Tuning a nanobody against a BED-type domain-containing protein

The starting design is a nanobody that sits against a BED-type domain-containing protein, with its CDR3 loop along a target strand and its framework against a hydrophobic patch. All structures and outcomes here come from computer prediction, and none has been measured.

Target sequence: MPSMTTSKVSRWDQHGREHTVHVSKSGVQRTLRCATCGWQKKAQFLPWLKAEEHLAEEHQATVDPTDS

Starting nanobody: QVQLQESGGGLVQPGGSLRLSCAASGFTSSIDEMYWVRQAPGEGREWVSVIEIGDGSTYYADSVKGRFTIARDNVKNTLYLLMDSLKSDDTAVYYCAAFVYDPARDNGLMHWGQGTQVTVSS

Predicted complex (target, then binder):
Amino acid sequence: MPSMTTSKVSRWDQHGREHTVHVSKSGVQRTLRCATCGWQKKAQFLPWLKAEEHLAEEHQATVDPTDS
Amino acid sequence: QVQLQESGGGLVQPGGSLRLSCAASGFTSSIDEMYWVRQAPGEGREWVSVIEIGDGSTYYADSVKGRFTIARDNVKNTLYLLMDSLKSDDTAVYYCAAFVYDPARDNGLMHWGQGTQVTVSS
């Protein structure tokens, strides 16, 4: 089964709506794509922090279900 | 989950050296990347260094390249930041952070330590 090095960062807003940034890793490049608003960014460094910042700032999505 | 605890901060004169430590506990085998990030008073967080756990690759911010070294002791699950040739603008709270991708939840999580103060006083 072929697999890619991909990840996502999901956080929930105060209304329970999920917002997701997809992070694709290809060599040294990281491409971020927000599923909610279509925001995209190439991020060589700190992609996870940039994903969290986008979700918090643009979608007020800071809730992290640690038990799910 | 993953828990992180920093130590080794303190007061040092310009040109001095410090070694910061970050002890990791919990489900540490799931950590994908570990970071040192700093925050000076009144500033945003600034990344300092990162190590990719899978292949051991290391990266440094230009402001610290050649002066700081990130290292990991896999046996002790401890991350280090060796800081040499310290300057006053290195004064900040230094945080250890870990990124964990949880495939069961299909979600990435950042875990942060509490921070350790480094003060470089002329």

Numbering is sequential along each chain, with no antibody scheme. Binder residues Tyr35, Trp47, Tyr59, Phe99, Met110 and Trp112 cover the patch formed by target Phe45, Leu46, Trp48 and Leu49. In CDR3, Asn107 and Gly108 hydrogen-bond to the strand carrying target Lys8, Ser10 and Arg11, while binder Glu33 and Glu52 form salt bridges with target Arg30. Each step below changes the binder and is compared with the current lead, the best design so far.

Step 1 swaps arginine 105 to lysine, and predicted binding is essentially unchanged. The arginine only grazes target Pro65 and Thr66, and the lysine grazes Thr66 while keeping the positive charge, so little seems to be at stake. Arg105 stays.

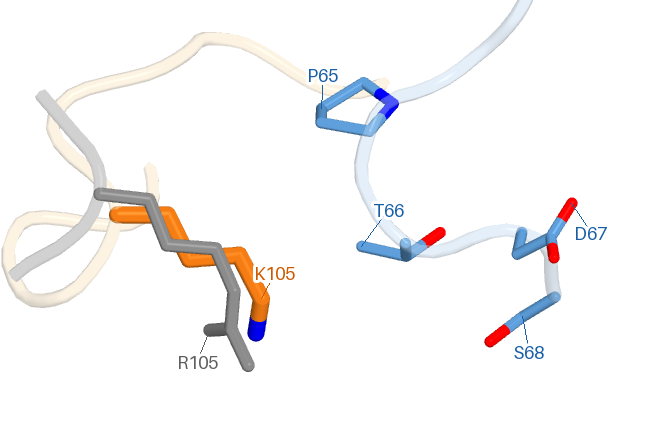
Arginine 105 to lysine, with the old side chain in gray, the new one in orange and target Pro65, Thr66, Asp67 and Ser68 in blue. Here and below, any dashes link polar atoms that lie close in one sampled model; the text counts only contacts that most of the models share.

Step 2, glycine 108 to leucine, is predicted to be harmful. The glycine backbone hydrogen-bonds to target Arg11 and to the backbone of target Lys8, whereas the leucine variant cannot be placed reliably. Such a close approach between backbones probably leaves little room for a side chain. The glycine is kept.

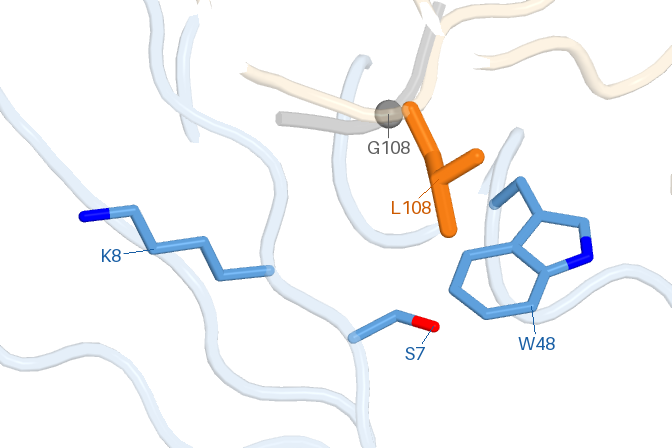
Glycine 108 to leucine, laid onto the earlier pose beside target Ser7, Lys8 and Trp48.

In step 3, tyrosine 35 to threonine leaves predicted binding about the same. The tyrosine lies against target Leu46 and Trp48 and hydrogen-bonds to the latter. With threonine the placement is uncertain, so the contacts cannot explain why losing the ring is tolerated. The swap is not adopted.

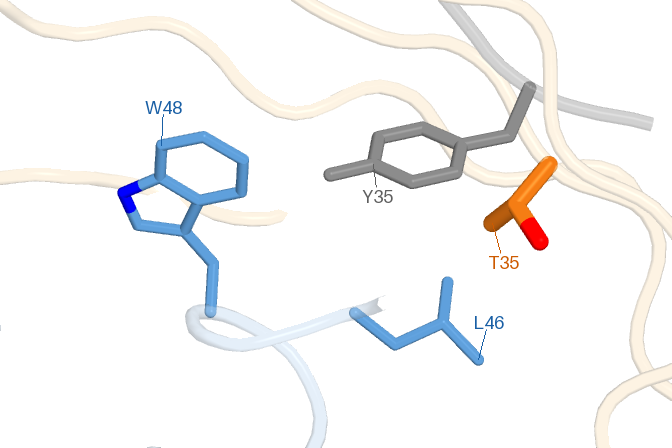
Tyrosine 35 to threonine, near target Leu46 and Trp48.

Step 4 takes tyrosine 35 to serine, which is predicted to be harmless. Serine is too short to reproduce the ring's contacts with target Leu46 and Trp48, and this complex is also poorly defined, so the tie is weak evidence that the ring is dispensable. Tyr35 remains.

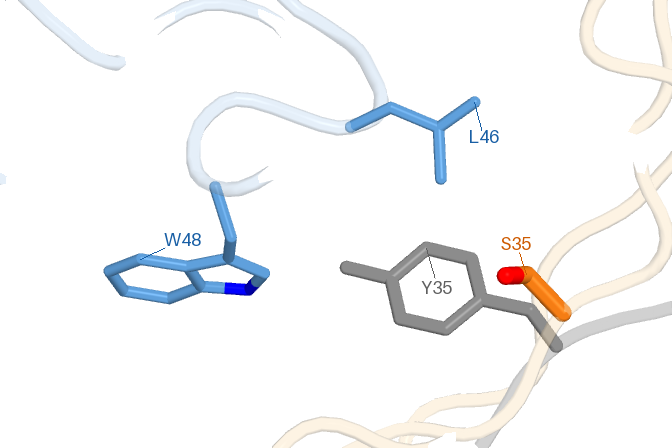
Tyrosine 35 to serine, near target Leu46 and Trp48.

With leucine 109 to proline in step 5, predicted binding is reduced. The leucine rests against target Asp64, and the variant finds no dependable position. Proline restricts the backbone and removes its amide hydrogen, which may distort the loop next to binder Gly108. The current lead stands.

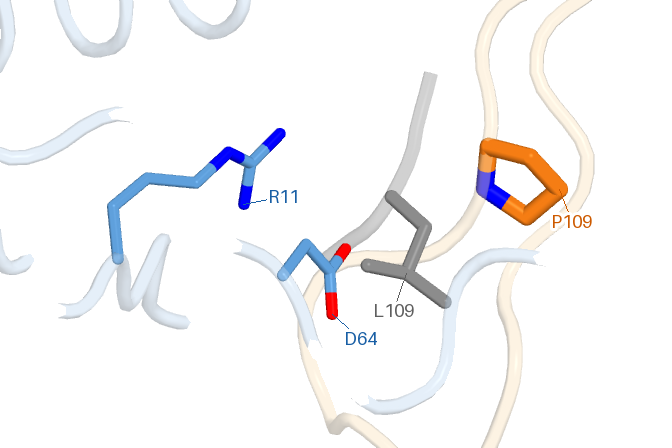
Leucine 109 to proline, with target Arg11 and Asp64.

Step 6 changes phenylalanine 99 to aspartate, and the design is predicted to bind more tightly. Both side chains lie against target Trp48, and binder Glu33 loses its hydrogen bond to that residue. These contacts do not explain the gain, though they suggest that an aromatic ring is unnecessary here. Asp99 joins the current lead.

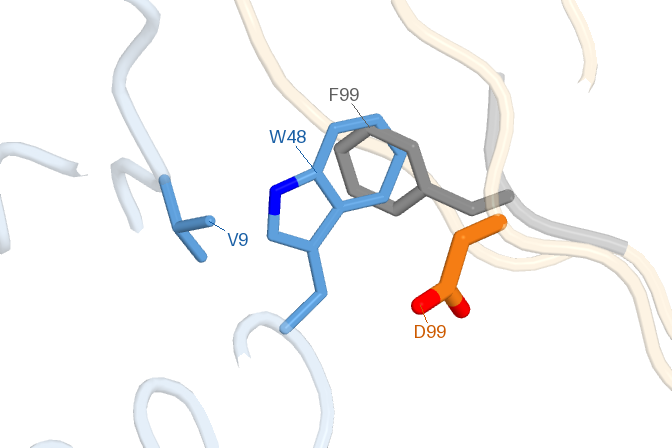
Phenylalanine 99 to aspartate, beside target Val9 and Trp48.

Step 7 combines tyrosine 101 to tryptophan, arginine 105 to histidine and aspartate 106 to leucine, and predicted binding is far weaker. In the current lead, Tyr101 contacts target Ser7 and Trp48, Arg105 meets target Pro65, and Asp106 meets target Lys8. The variant has no trustworthy placement and is dropped. A bulkier ring or the loss of an acid beside the lysine could be responsible, but the effects cannot be separated.

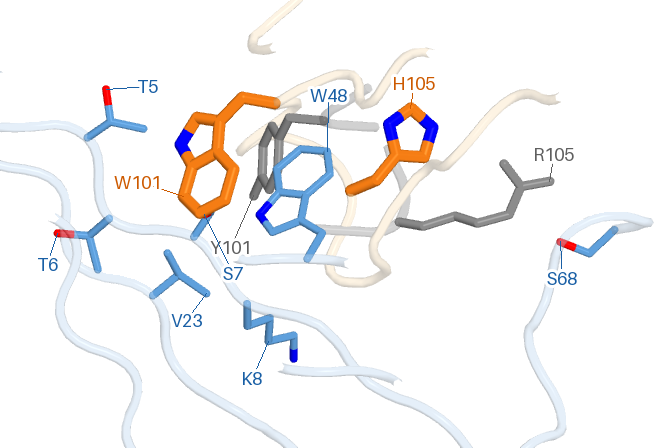
Tyrosine 101 to tryptophan and arginine 105 to histidine, laid onto the earlier pose near target Ser7, Lys8, Trp48 and Ser68.

In step 8, aspartate 55 to glycine, tyrosine 59 to leucine and aspartate 106 to glutamate are together predicted to be very harmful. Asp55 has no lasting contact, but Tyr59 lies against target Gln44 and Phe45, and Asp106 against target Lys8. How the variant sits is unclear. Lost aromatic packing and an overlong acid are both plausible causes, and none of the swaps is kept.

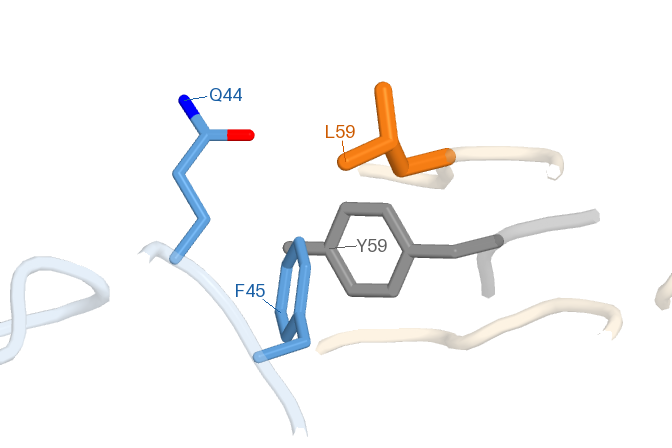
Tyrosine 59 to leucine, beside target Gln44 and Phe45.

Step 9 brings valine 100 to isoleucine, asparagine 107 to glutamate and glycine 108 to aspartate, and predicted binding is greatly reduced. Val100 only brushes target Trp48, but the other two supply hydrogen bonds to target Lys8, Ser10 and Arg11. Acids might look suited to this basic strand, yet no convincing complex forms, suggesting that backbone fit matters more than charge. The set is discarded.

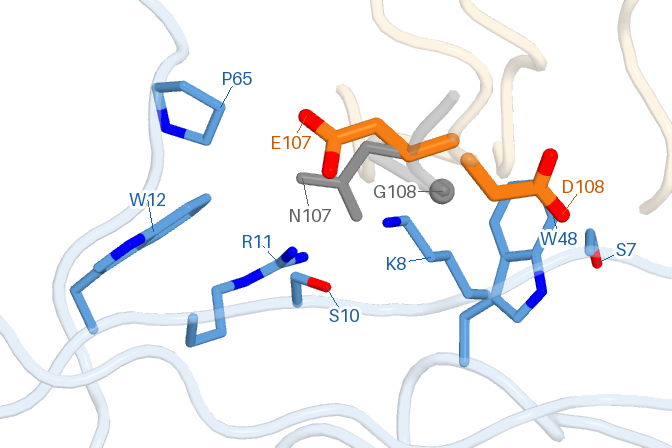
Glycine 108 to aspartate and asparagine 107 to glutamate, laid onto the earlier pose by target Lys8, Ser10, Arg11 and Trp12.

Step 10, with tyrosine 35 to glycine, valine 50 to leucine and tyrosine 59 to arginine, is predicted to bind more weakly. The original residues together cover target Gln44, Phe45 and Leu46. The new arrangement is uncertain, but removing both rings probably leaves that largely hydrophobic surface less well covered. The current lead is retained.

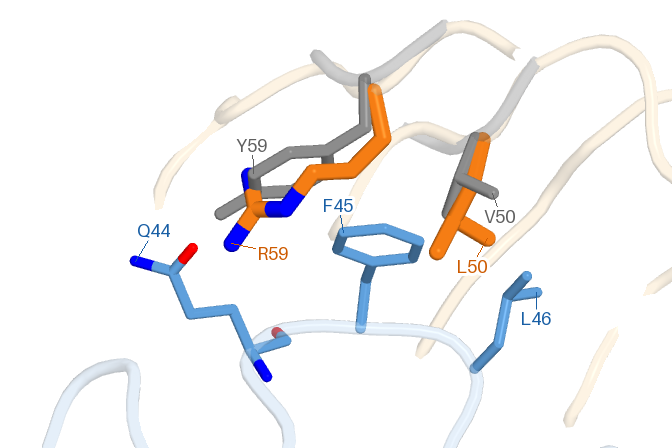
Tyrosine 59 to arginine and valine 50 to leucine, laid onto the earlier pose against target Gln44, Phe45 and Leu46.

Step 11 pairs valine 100 to isoleucine with glycine 108 to arginine, and predicted binding is much weaker. The valine's light touch on target Trp48 and the glycine's bonds to the strand give way to an unresolved complex, and the pair is dropped. Leucine, aspartate and arginine at position 108 have all appeared in losing designs, which fits a need for glycine, although only leucine was tested alone.

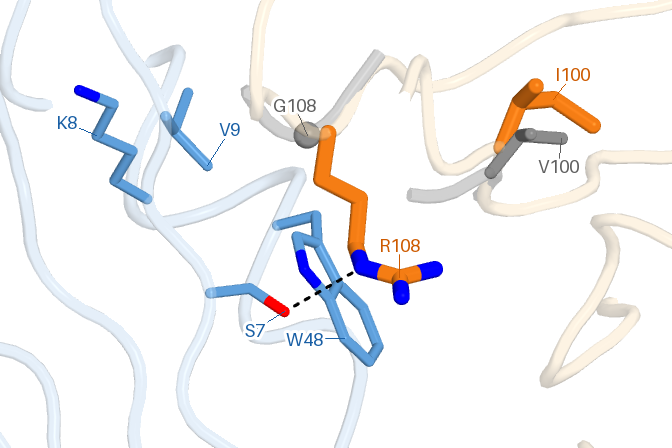
Glycine 108 to arginine and valine 100 to isoleucine, with target Ser7, Lys8, Val9 and Trp48.

For step 12, aspartate 55 to glutamine, tyrosine 59 to threonine and leucine 109 to valine are predicted to be harmful as a group. Asp55 has no regular partner, while Tyr59 meets target Gln44 and Phae45, and Leu109 now meets target Pro65. The shorter replacements at 59 and 109 may fail to reach, though the variant's position is too doubtful to tell. Nothing carries forward.

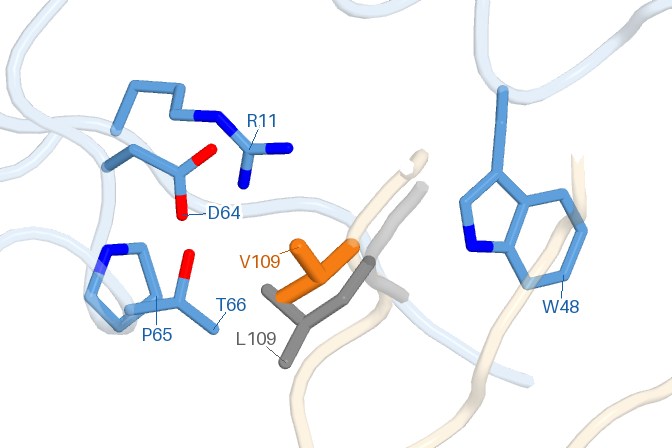
Leucine 109 to valine, near target Arg11, Asp64, Pro65 and Thr66.

Step 13 pairs isoleucine 53 to tryptophan with leucine 109 to tyrosine, and predicted binding is improved. Position 53 makes no consistent contact before or after. Where the leucine met target Pro65, the tyrosine rests on target Asp64 and hydrogen-bonds to it, so its hydroxyl plausibly suits this polar loop, though neither swap is isolated. Elsewhere, binder Val37 replaces Val50 against target Leu46, binder Arg105 gains target Thr66, and binder Met110 loses its packing against target Glu52. Both swaps enter the current lead.

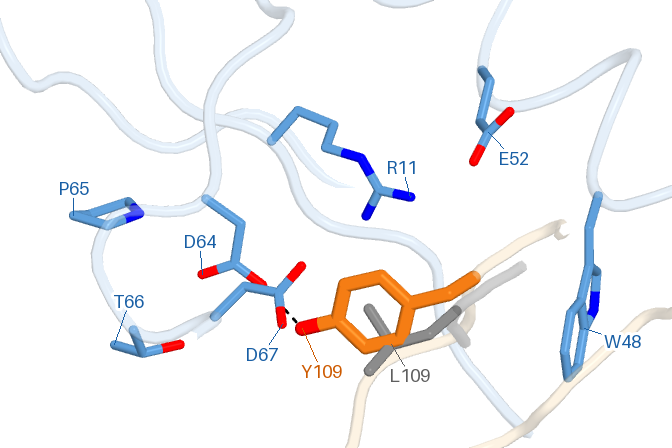
Leucine 109 to tyrosine, among target Arg11, Asp64, Pro65 and Asp67.

In step 14, valine 100 to arginine is predicted to be harmless but brings no gain. Either side chain only skims target Trp48. Binder Asp106 gains a salt bridge to target Lys8 while binder Met110 loses contact with target Leu49, changes that may offset each other. Val100 stays.

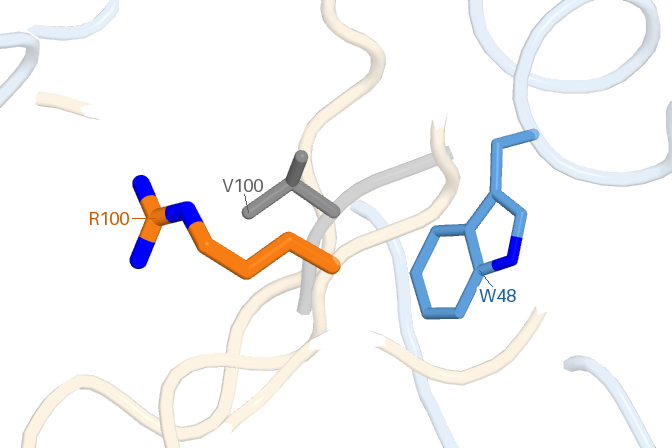
Valine 100 to arginine, beside target Trp48.

Step 15 combines aspartate 99 to phenylalanine with aspartate 106 to lysine, and predicted binding is weaker. Position 99 still meets target Trp48, but Lys106 hardly reaches target Lys8, perhaps through charge repulsion. Binder Arg105 gains a salt bridge to target Asp67, while some packing against target Leu46 and Leu49 is lost. Undoing step 6 could itself account for the decline. Both aspartates are kept.

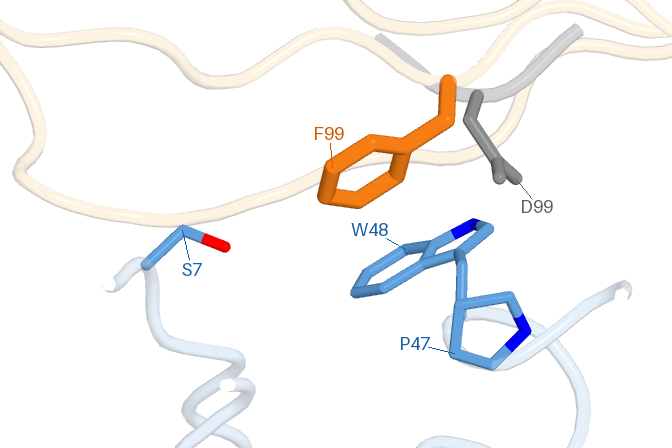
Aspartate 99 to phenylalanine, with target Ser7, Pro47 and Trp48.

Step 16, glutamate 33 to lysine, is predicted to be helpful. It replaces a salt bridge to target Arg30 with a like charge nearby, so the local chemistry does not explain the result. A small shift across the interface might: binder Tyr35 gains contact with target Phe45, and the backbone of binder Met110 bonds to target Glu52, although binder Val37 leaves target Leu46. Lys33 is adopted.

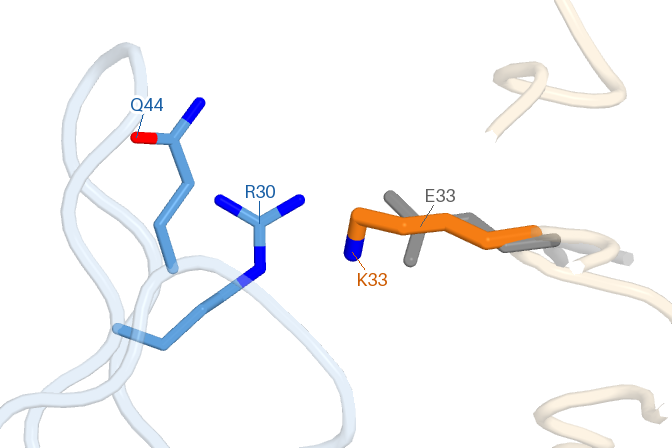
Glutamate 33 to lysine, near target Arg30 and Gln44.

Step 17 brings lysine 33 to valine, valine 100 to arginine and methionine 110 to glutamine, and predicted binding is stronger. Val33 just brushes target Arg30, removing the like charge. Arg100 keeps a backbone hydrogen bond to target Trp48 and adds a salt bridge to target Asp67, which binder Tyr109 now contacts too. Gln110 gives up target Leu46, keeps target Trp48, Leu49 and Glu52, and adds a hydrogen bond to that leucine's backbone. Arg100 alone was neutral in step 14, so any benefit from it probably depends on its surroundings. All three carry forward.

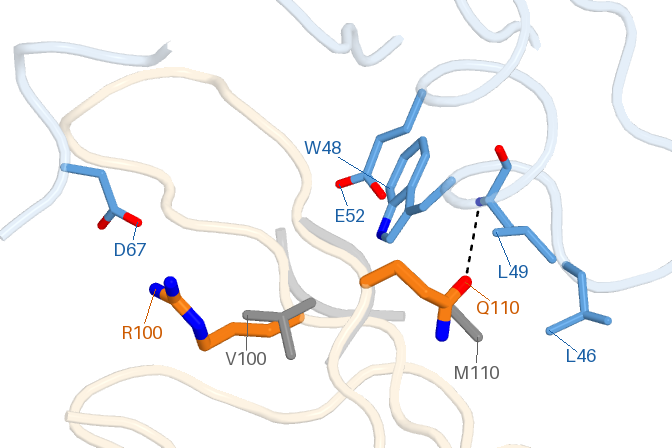
Methionine 110 to glutamine and valine 100 to arginine, with target Leu46, Trp48, Leu49, Glu52 and Asp67.

With aspartate 32 to glutamate, aspartate 55 to serine and proline 103 to arginine, step 18 is predicted to bind more tightly. Asp32 only grazed target Arg30, whereas the longer glutamate lies against target Trp48. Binder Tyr101 also gains a hydrogen bond to the backbone of target Lys8. Positions 55 and 103 have no persistent contacts in either form but could act through loop shape or charge. The whole set joins the current lead.

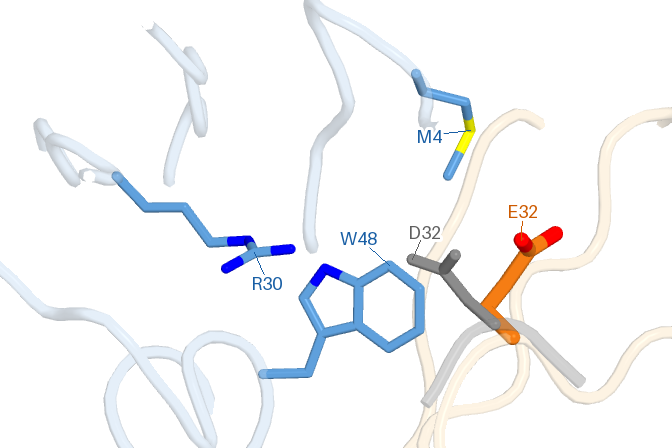
Aspartate 32 to glutamate, near target Met4, Arg30 and Trp48.

Step 19 combines aspartate 106 to lysine, tyrosine 109 to proline and glutamine 110 to leucine, and predicted binding is sharply reduced. Asp106 contacts target Lys8, Tyr109 spans target Arg11, Asp64 and Asp67, and Gln110 bonds to target Leu49 and Glu52. The variant cannot be positioned with any certainty and is dropped. Proline was already unfavorable alone in step 5, and the added positive charge and lost side-chain amide may compound the damage.

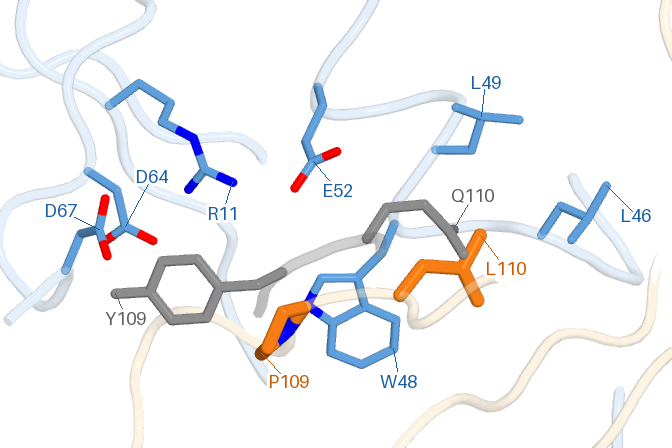
Tyrosine 109 to proline and glutamine 110 to leucine, with target Arg11, Leu49, Glu52, Asp64 and Asp67.

The best design overall comes from step 18. It has a confidently modelled interface and is predicted to bind far more tightly than the start, from which it differs by Glu32, Val33, Trp53, Ser55, Asp99, Arg100, Arg103, Tyr109 and Gln110.

Final nanobody: QVQLQESGGGLVQPGGSLRLSCAASGFTSSIEVMYWVRQAPGEGREWVSVIEWGSGSTYYADSVKGRFTIARDNVKNTLYLLMDSLKSDDTAVYYCAADRYDRARDNGYQHWGQGTQVTVSS

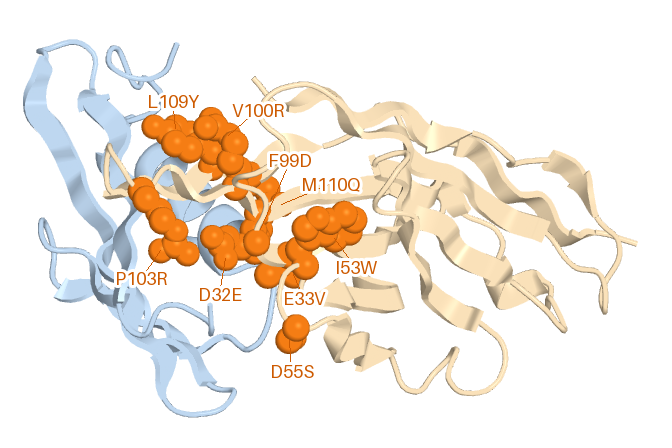
The whole final complex, with the target in pale blue, the binder in pale orange and the side chains that differ from the start as orange spheres.

Against this target, the predictions favor a CDR3 that lies close along the strand from target Ser7 to Arg11, using binder Tyr101, Asp106, Asn107 and especially a glycine at 108. The target's acidic tail suits a hydrogen-bonding ring at binder position 109, facing target Asp64, and accommodates an arginine at 100, facing target Asp67.

Over the hydrophobic patch, the favored binder keeps Tyr35, Trp47, Val50 and Tyr59 around target Phe45, and Trp112 on target Leu49. Polar side chains fit alongside them, with binder Glu32 and Asp99 against target Trp48 and binder Gln110 bonding to the target backbone. A salt bridge from binder position 33 to target Arg30 appears unnecessary.

The predictions argue most directly against a bulky side chain at binder position 108 or a proline at 109. On the weaker evidence of combined swaps, they also disfavor giving up the ring at 59 or the aspartate at 106.